Mutating a minibinder against HEAT repeat-containing protein 2-like

The target sequence came from HEAT repeat-containing protein 2-like of Neognathae: MPEHFHMQSESLVKPLMQTISHQHYRVRVDVIQATGAVIQYGNGKSVDDVLSHLAQRLFDEIPKVRHAVTTVVGEWLLHLRDRYSYFHKLIPLLLGSFSDEIPENTKLAWTYWEKIGLQWEKENEEDLKDKMDFSVSPSHYPKG

The starting design was a minibinder of 77 residues: MLSLEEKMEFLEEALKILLKNYGYDDETAERVAREFRERLKSYSEDYIDFIVEVAKKALEEGDPDSSELVKKFFDNA

The two are predicted to dock like this:
């Protein structure tokens, strides 16, 4: 089922967006979580189709709904296959969550921000090490 | 080209614009942008340069008025 779910992610997004503003907040949370999973384990192309809907839910009156959105955005910034292609769209949403009035939600947003920065710095350090493998030093001269 | 202080100023101004575009009021956008700038001080300049490029792309893909900030800081051509 997970791999079949992965292949069908785009067909699931439209019904989810039709339900994301449901009158019952538990349904809104479930739909946001499902949207997160469908896109994260799919091809990721549907981020643009849902972005405005998720942004609207950051103004939801229920803190648990806003928490769910921040979680989905944070997880995407860490784990989407092509996540750097979406950073310019997703980072402002994560940073908007810093304004949340509920301390648990602001802490969540800052925690994701810190993880994203640490992940980037680790990846950049690895890239720099690969480039420095070609540095010239006496130990690299052939023994002749 | 930009000093670290200029990069931080750019990022604070950029985030204010981007938050307002998402519907946050002026006071909230200004407060969040200032806190963001303060927290960025603990990161490497390489990471700050990366975030600068992210912000430039976000502003350039936004409306024309959003891209004017990019020109103010980067476009002397």

The site lay across several target helices. Binder helix 1 rested near the target's Pro92 and Leu95, helix 2 reached its Trp110 and Trp113, and helix 3 ran from its Trp120 to its His88. All structures and binding effects here were computed rather than measured, and may be mistaken. Each mutant was made from the running best, initially the starting design.

Mutant 1. Gly23Ser+Phe36Tyr changed a loop glycine that grazed target Phe59 and a helix 2 ring lying against target Leu95 and Trp113. When the pair was modeled, the complex was essentially unaffected, and neither mutation was kept. Both new residues made the old contacts, although binder Tyr22 lost its hydrogen bond to the backbone of target Lys89.

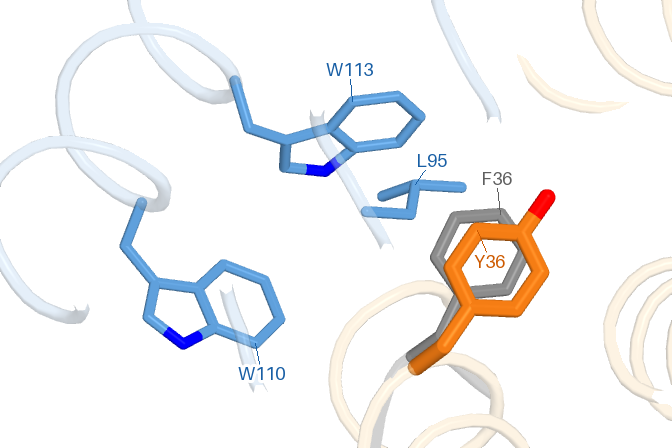
Phe36Tyr is shown with the old side chain gray, the new one orange, and target Leu95, Trp110 and Trp113 blue. These views use one predicted model apiece and draw its polar contacts as dashes; the description keeps to bonds found in a majority of the models.

Mutant 2. Tyr22Met replaced that helix 1 tyrosine, which also touched target Ala55, Pro92 and Leu93. Predicted affinity came out about even with the running best. Methionine held only Pro92 and Leu93, and binder Leu18 slipped off Pro92, so a flexible nonpolar chain apparently sufficed at position 22.

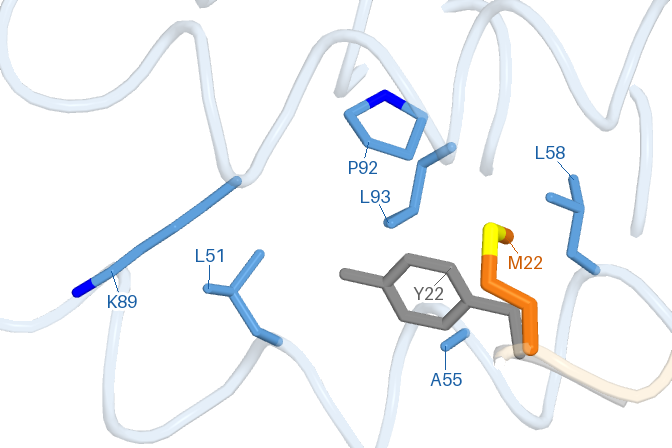
Tyr22Met is shown near target Ala55, Lys89, Pro92 and Leu93.

Mutant 3. Asp46Gly removed a helix 3 side chain that leaned on target Trp120. For predicted binding, it was inconsequential. Glycine hardly reached the tryptophan, suggesting that the aspartate's contact had been worth little.

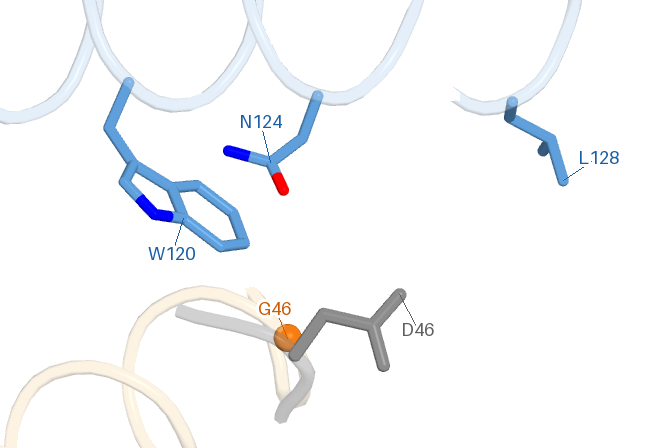
Asp46Gly is shown beside target Trp120 and Asn124.

Mutant 4. Leu18His+Asp46Thr altered a helix 1 contact with target Pro92 and the same Trp120 contact. The prediction was that this mutant would bind far worse. Both contacts survived, but others rearranged: binder Tyr22 lost its hydrogen bond, and binder Tyr24 traded packing against target Gly96 for Ser99. A polar histidine may have suited the nonpolar proline poorly, though neither mutation was tested alone.

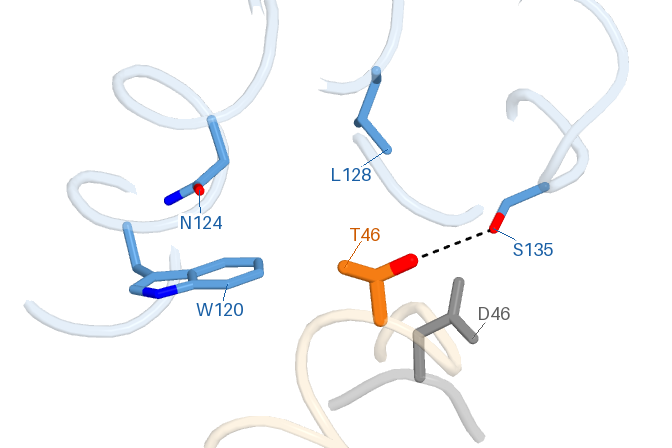
Asp46Thr is shown beside target Trp120, Asn124 and Leu128.

Mutant 5. Asp46Phe+Val54Ala enlarged the residue beside target Trp120 and shrank a helix 3 valine nestled against target Phe87 and His88. In modeled binding, this was a large step backward. Phenylalanine added a contact with target Asn124, while alanine merely brushed His88. Lost valine packing was a plausible cause, but the new ring could have shared the blame.

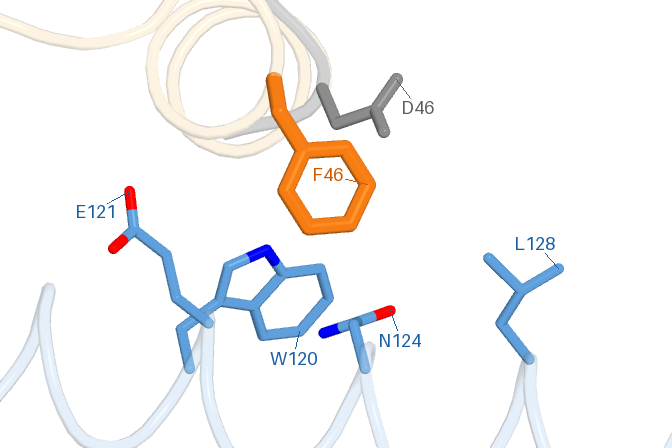
Asp46Phe is shown with target Trp120, Glu121 and Asn124.

Mutant 6. Phe36Tyr, now alone, added a hydroxyl to the ring against target Leu95 and Trp113. Computed binding came out weaker than for the running best. The unchanged contacts offered no explanation. Burying a hydroxyl may have carried a cost, although Gly23Ser would then have had to offset it in mutant 1.

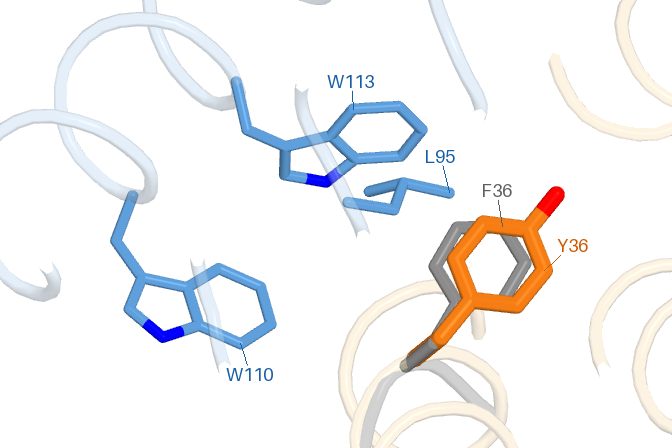
Phe36Tyr is shown among target Leu95, Trp110 and Trp113.

Mutant 7. Phe50His changed a helix 3 ring that met target Tyr84, Phe87 and Trp120. When it was modeled, the complex was about as stable as before. Histidine retained these partners, so this aromatic cluster seemed to accept a smaller, more polar ring.

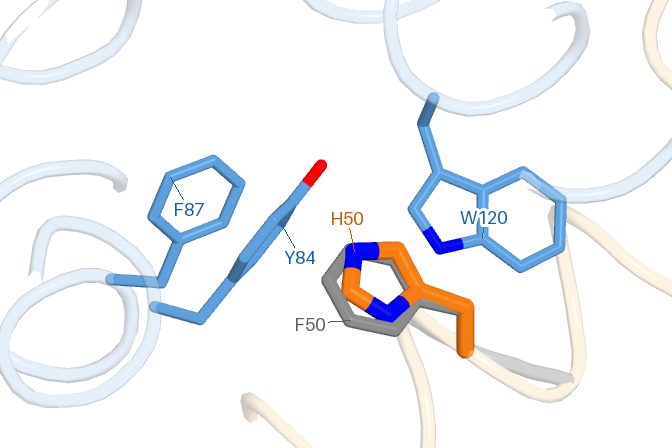
Phe50His is shown among target Tyr84, Phe87 and Trp120.

Mutant 8. Asp46Glu lengthened the acidic side chain beside target Trp120. Its predicted affinity was level with the running best. Glutamate kept that contact and added a hydrogen bond to target Asn124, which perhaps only replaced bonds to water.

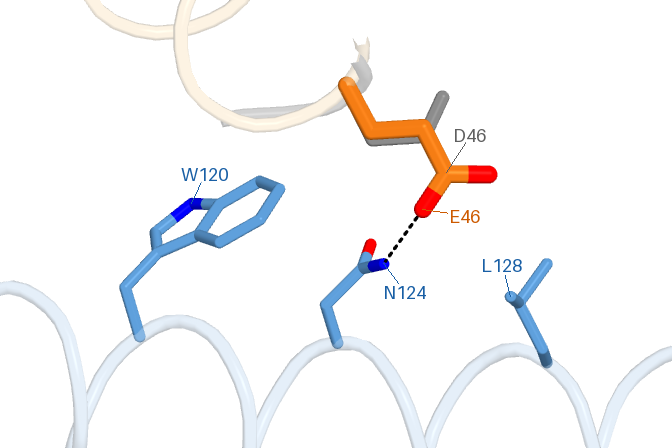
Asp46Glu is shown beside target Trp120 and Asn124.

Mutant 9. Glu61Thr replaced a helix 3 glutamate hydrogen-bonded to target His88. For modeled binding, it made little difference. The shorter threonine lost the bond and scarcely met the histidine, implying that this bond was dispensable.

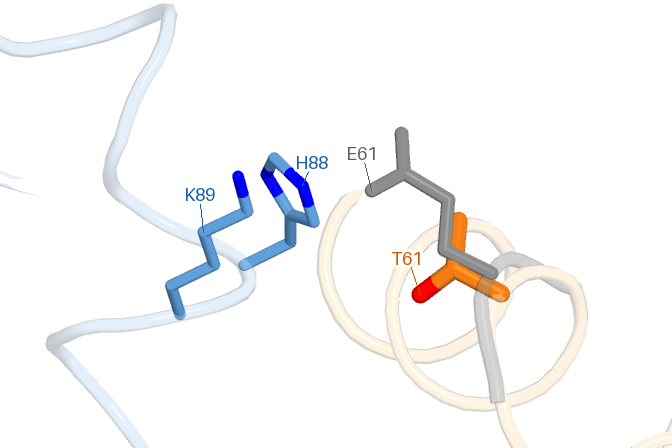
Glu61Thr is shown near target His88 and Lys89.

Mutant 10. Leu19Trp+Tyr24Leu changed a helix 1 leucine that skimmed target Pro92 and Gly96, and a loop tyrosine that touched target Phe59 and Gly96 and hydrogen-bonded to the latter's backbone. The mutant was predicted to bind far worse. Tryptophan pressed against target Pro92, Leu95 and Gly96 and bonded to the Pro92 backbone, while leucine kept only Phe59. The binder shifted, and its Phe36 left target Trp113, possibly because the bulky tryptophan acted as a wedge.

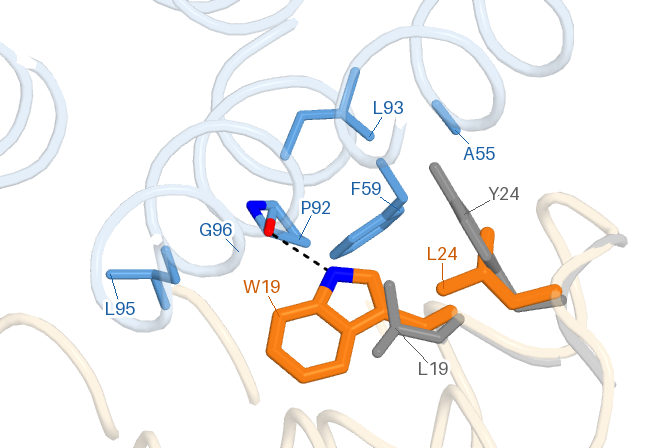
Leu19Trp+Tyr24Leu is shown near target Phe59, Pro92 and Gly96, with the old binder laid onto the new pose.

Mutant 11. Tyr43Arg+Tyr47Phe changed a loop tyrosine on target Trp113 and a helix 3 tyrosine spanning target Trp113, Gly117 and Trp120. In predicted binding, this was an improvement, and it became the running best. Arginine formed a salt bridge with target Glu121 and a hydrogen bond to the Gly117 backbone, while phenylalanine preserved the ring's contacts. Charge pairing beside intact aromatic packing may have helped, but the credit belonged to the pair.

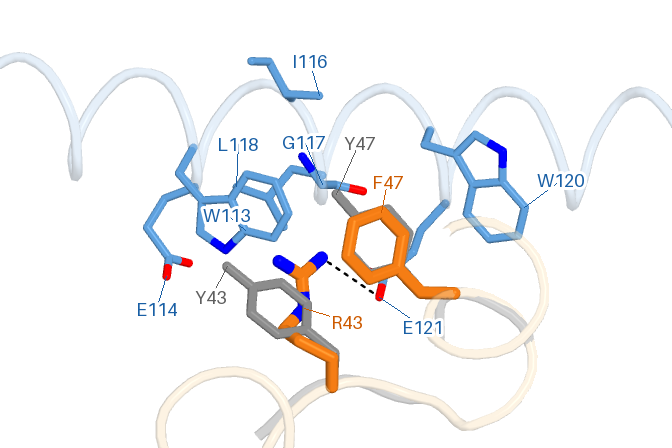
Tyr43Arg+Tyr47Phe is shown with target Trp113, Gly117, Trp120 and Glu121.

Mutant 12. Asp46Gly removed the side chain against target Trp120 in this new background. Computed binding came out about equal to the running best. Once again the contact faded and seemed unnecessary.

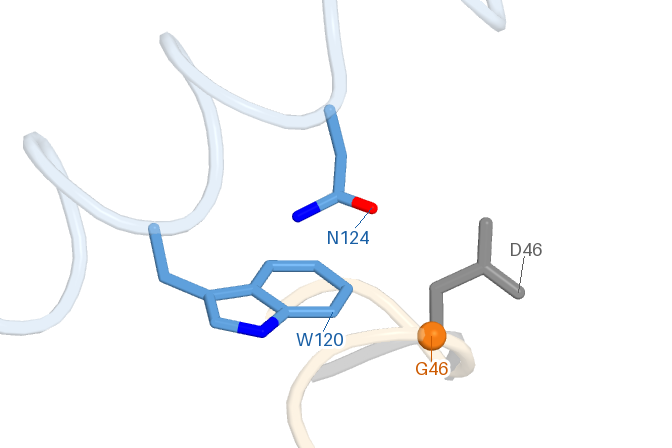
Asp46Gly is shown near target Trp120 and Asn124.

Mutant 13. Tyr24Arg+Glu35Lys replaced the loop ring on target Phe59 and Gly96 and a helix 2 glutamate on target Trp110. When the pair was modeled, the complex was destabilized. The contacts did not explain why: they persisted, and arginine even bonded to the Gly96 backbone. The added positive charge or the missing ring might have been responsible.

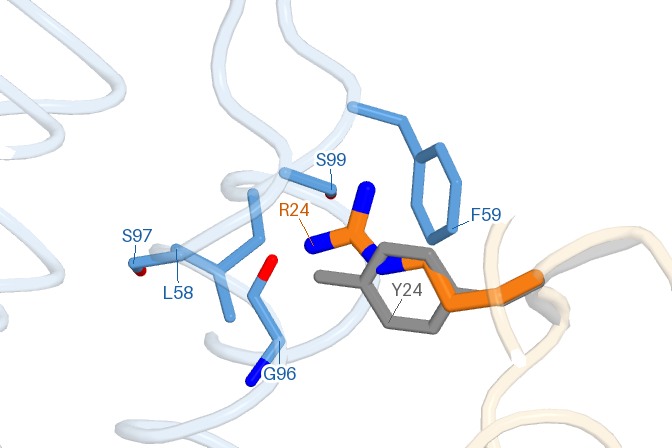
Tyr24Arg is shown near target Phe59, Gly96 and Ser99.

Mutant 14. Leu18Ile+Phe47Tyr reshaped the leucine on target Pro92 and returned a hydroxyl to the ring on target Trp113, Gly117 and Trp120. Predicted affinity fell behind the running best. Isoleucine still met Pro92, tyrosine exchanged Trp113 for target Glu121, and binder Tyr22 lost its hydrogen bond. Isoleucine branches close to the backbone and may have fitted helix 1 less well, though its effect was not isolated.

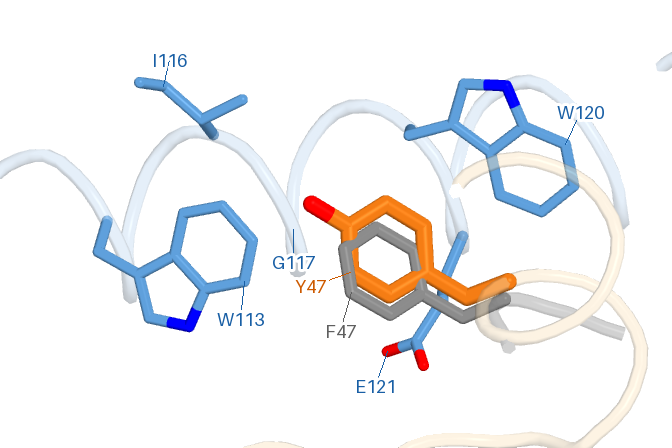
Phe47Tyr is shown with target Trp113, Trp120 and Glu121.

Mutant 15. Phe36Asp+Phe50Val removed two rings, one on target Leu95 and Trp113, the other on target Tyr84, Phe87 and Trp120. For predicted binding, this was very harmful. Aspartate kept only Leu95 and valine only Trp120, and binder Glu35 and Arg43 lost packing too. The likely costs were reduced aromatic contact and a charge placed against a nonpolar surface.

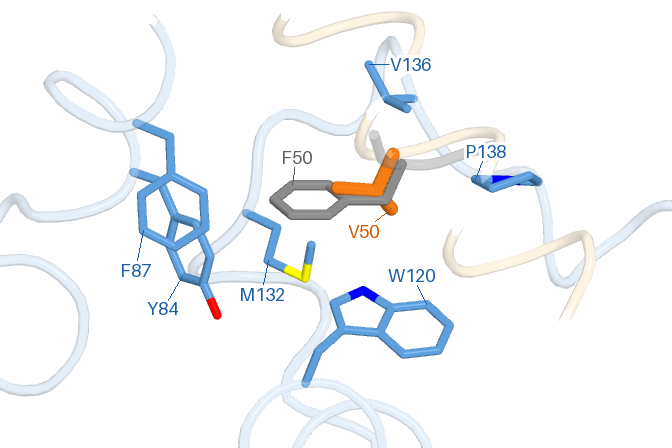
Phe50Val is shown among target Tyr84, Phe87 and Trp120.

Mutant 16. Tyr24Phe+Phe47Tyr took a hydroxyl from the ring on target Phe59 and Gly96 and added one to the ring on target Trp113, Gly117 and Trp120. The mutant was predicted to bind about equally well. Both rings kept their partners, suggesting that the hydroxyls mattered little and pointing toward Leu18Ile in mutant 14.

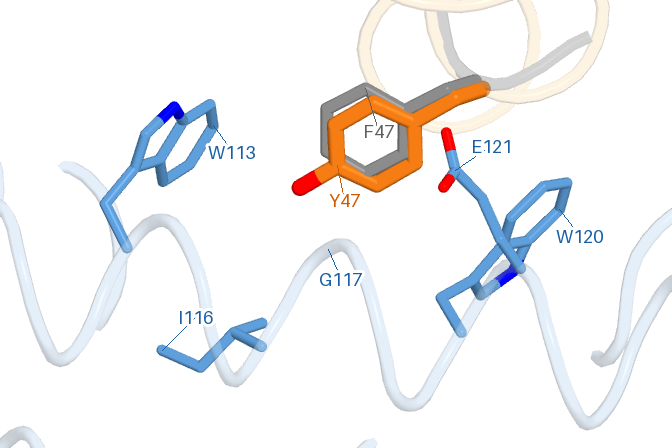
Phe47Tyr is shown with target Trp113, Gly117 and Trp120.

Mutant 17. Leu15Ala trimmed a helix 1 side chain resting on target Leu95. In computed binding, this was a step forward, and it joined Tyr43Arg+Tyr47Phe in the running best. Alanine still touched Leu95, while binder Leu19, Tyr24 and Arg43 gained contacts with target Leu95, Ser99 and Leu118, respectively. The smaller residue probably let the binder settle closer, although its Tyr22 lost the bond to target Lys89.

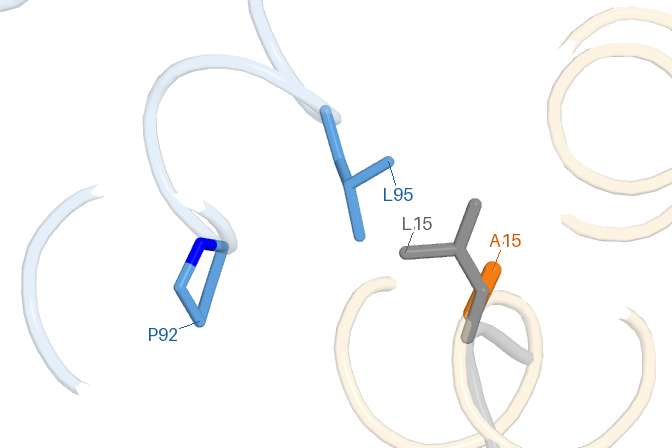
Leu15Ala is shown beside target Pro92 and Leu95.

Mutant 18. Arg39Gly removed a helix 2 side chain lying on target Trp110. Predicted binding came out about equal to the running best. Glycine made no lasting contact, binder Ala15 left target Leu95, and binder Arg43 lost a salt bridge it had acquired with target Glu114. None of these interactions appeared essential.

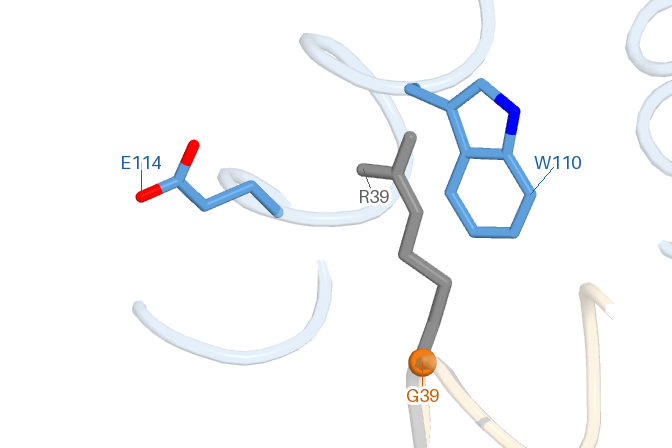
Arg39Gly is shown near target Trp110 and Glu114.

Mutant 19. Arg43Tyr+Glu61Gln replaced the arginine paired with target Glu114 and Glu121 and the glutamate bonded to target His88. When this was modeled, the complex was largely unaffected. Tyrosine returned to target Trp113, and glutamine found no stable partner. The salt bridges thus seemed replaceable here, which cautioned against crediting arginine alone for mutant 11.

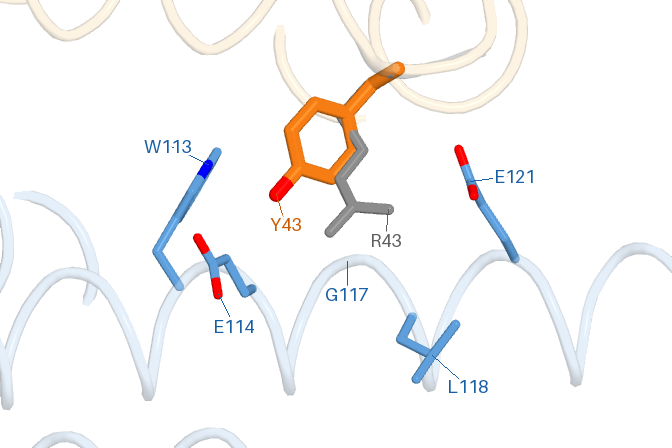
Arg43Tyr is shown with target Trp113, Glu114 and Glu121.

The overall best was mutant 17, which carried Leu15Ala+Tyr43Arg+Tyr47Phe and was predicted to bind better than the start, with a confidently modeled interface: MLSLEEKMEFLEEAAKILLKNYGYDDETAERVAREFRERLKSRSEDFIDFIVEVAKKALEEGDPDSSELVKKFFDNA

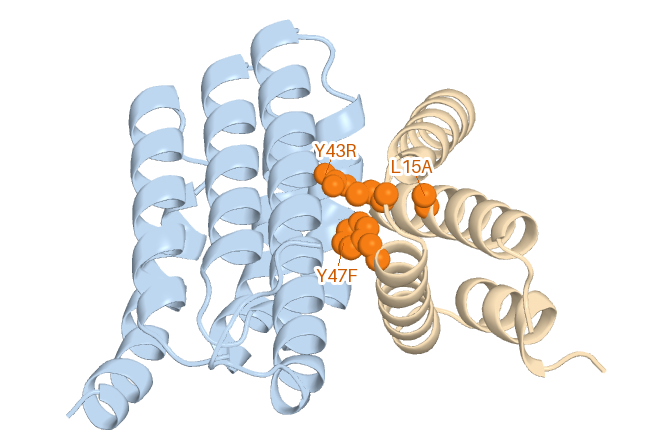
The final complex is shown with the target pale blue, the binder pale orange, and the mutated side chains as orange spheres.

So what did this target want? The predictions favored a largely nonpolar binder face, with rings at positions 36, 47 and 50 covering the target's Leu95, Trp113, Trp120 and Phe87. Phenylalanine was the safer choice at 36, while 47 tolerated tyrosine in one pairing and 50 accepted histidine. They also favored a small alanine at 15, the only gain traced to a single mutation. Paired mutations gave less direct support for leucine at 18 and 19, a ring at 24 and valine at 54. Arginine at 43 complemented the target's glutamates, although tyrosine could also serve, and binder positions 39 and 61 were forgiving, as was 46 toward glycine or glutamate.

The changes to avoid, each seen only within a pair, were charge at 36, small aliphatic residues at 50 and 54, histidine or isoleucine at 18, bulk at 19, and positive charges at 24 and 35. Overall, the predictions favored snug nonpolar packing over any individual hydrogen bond.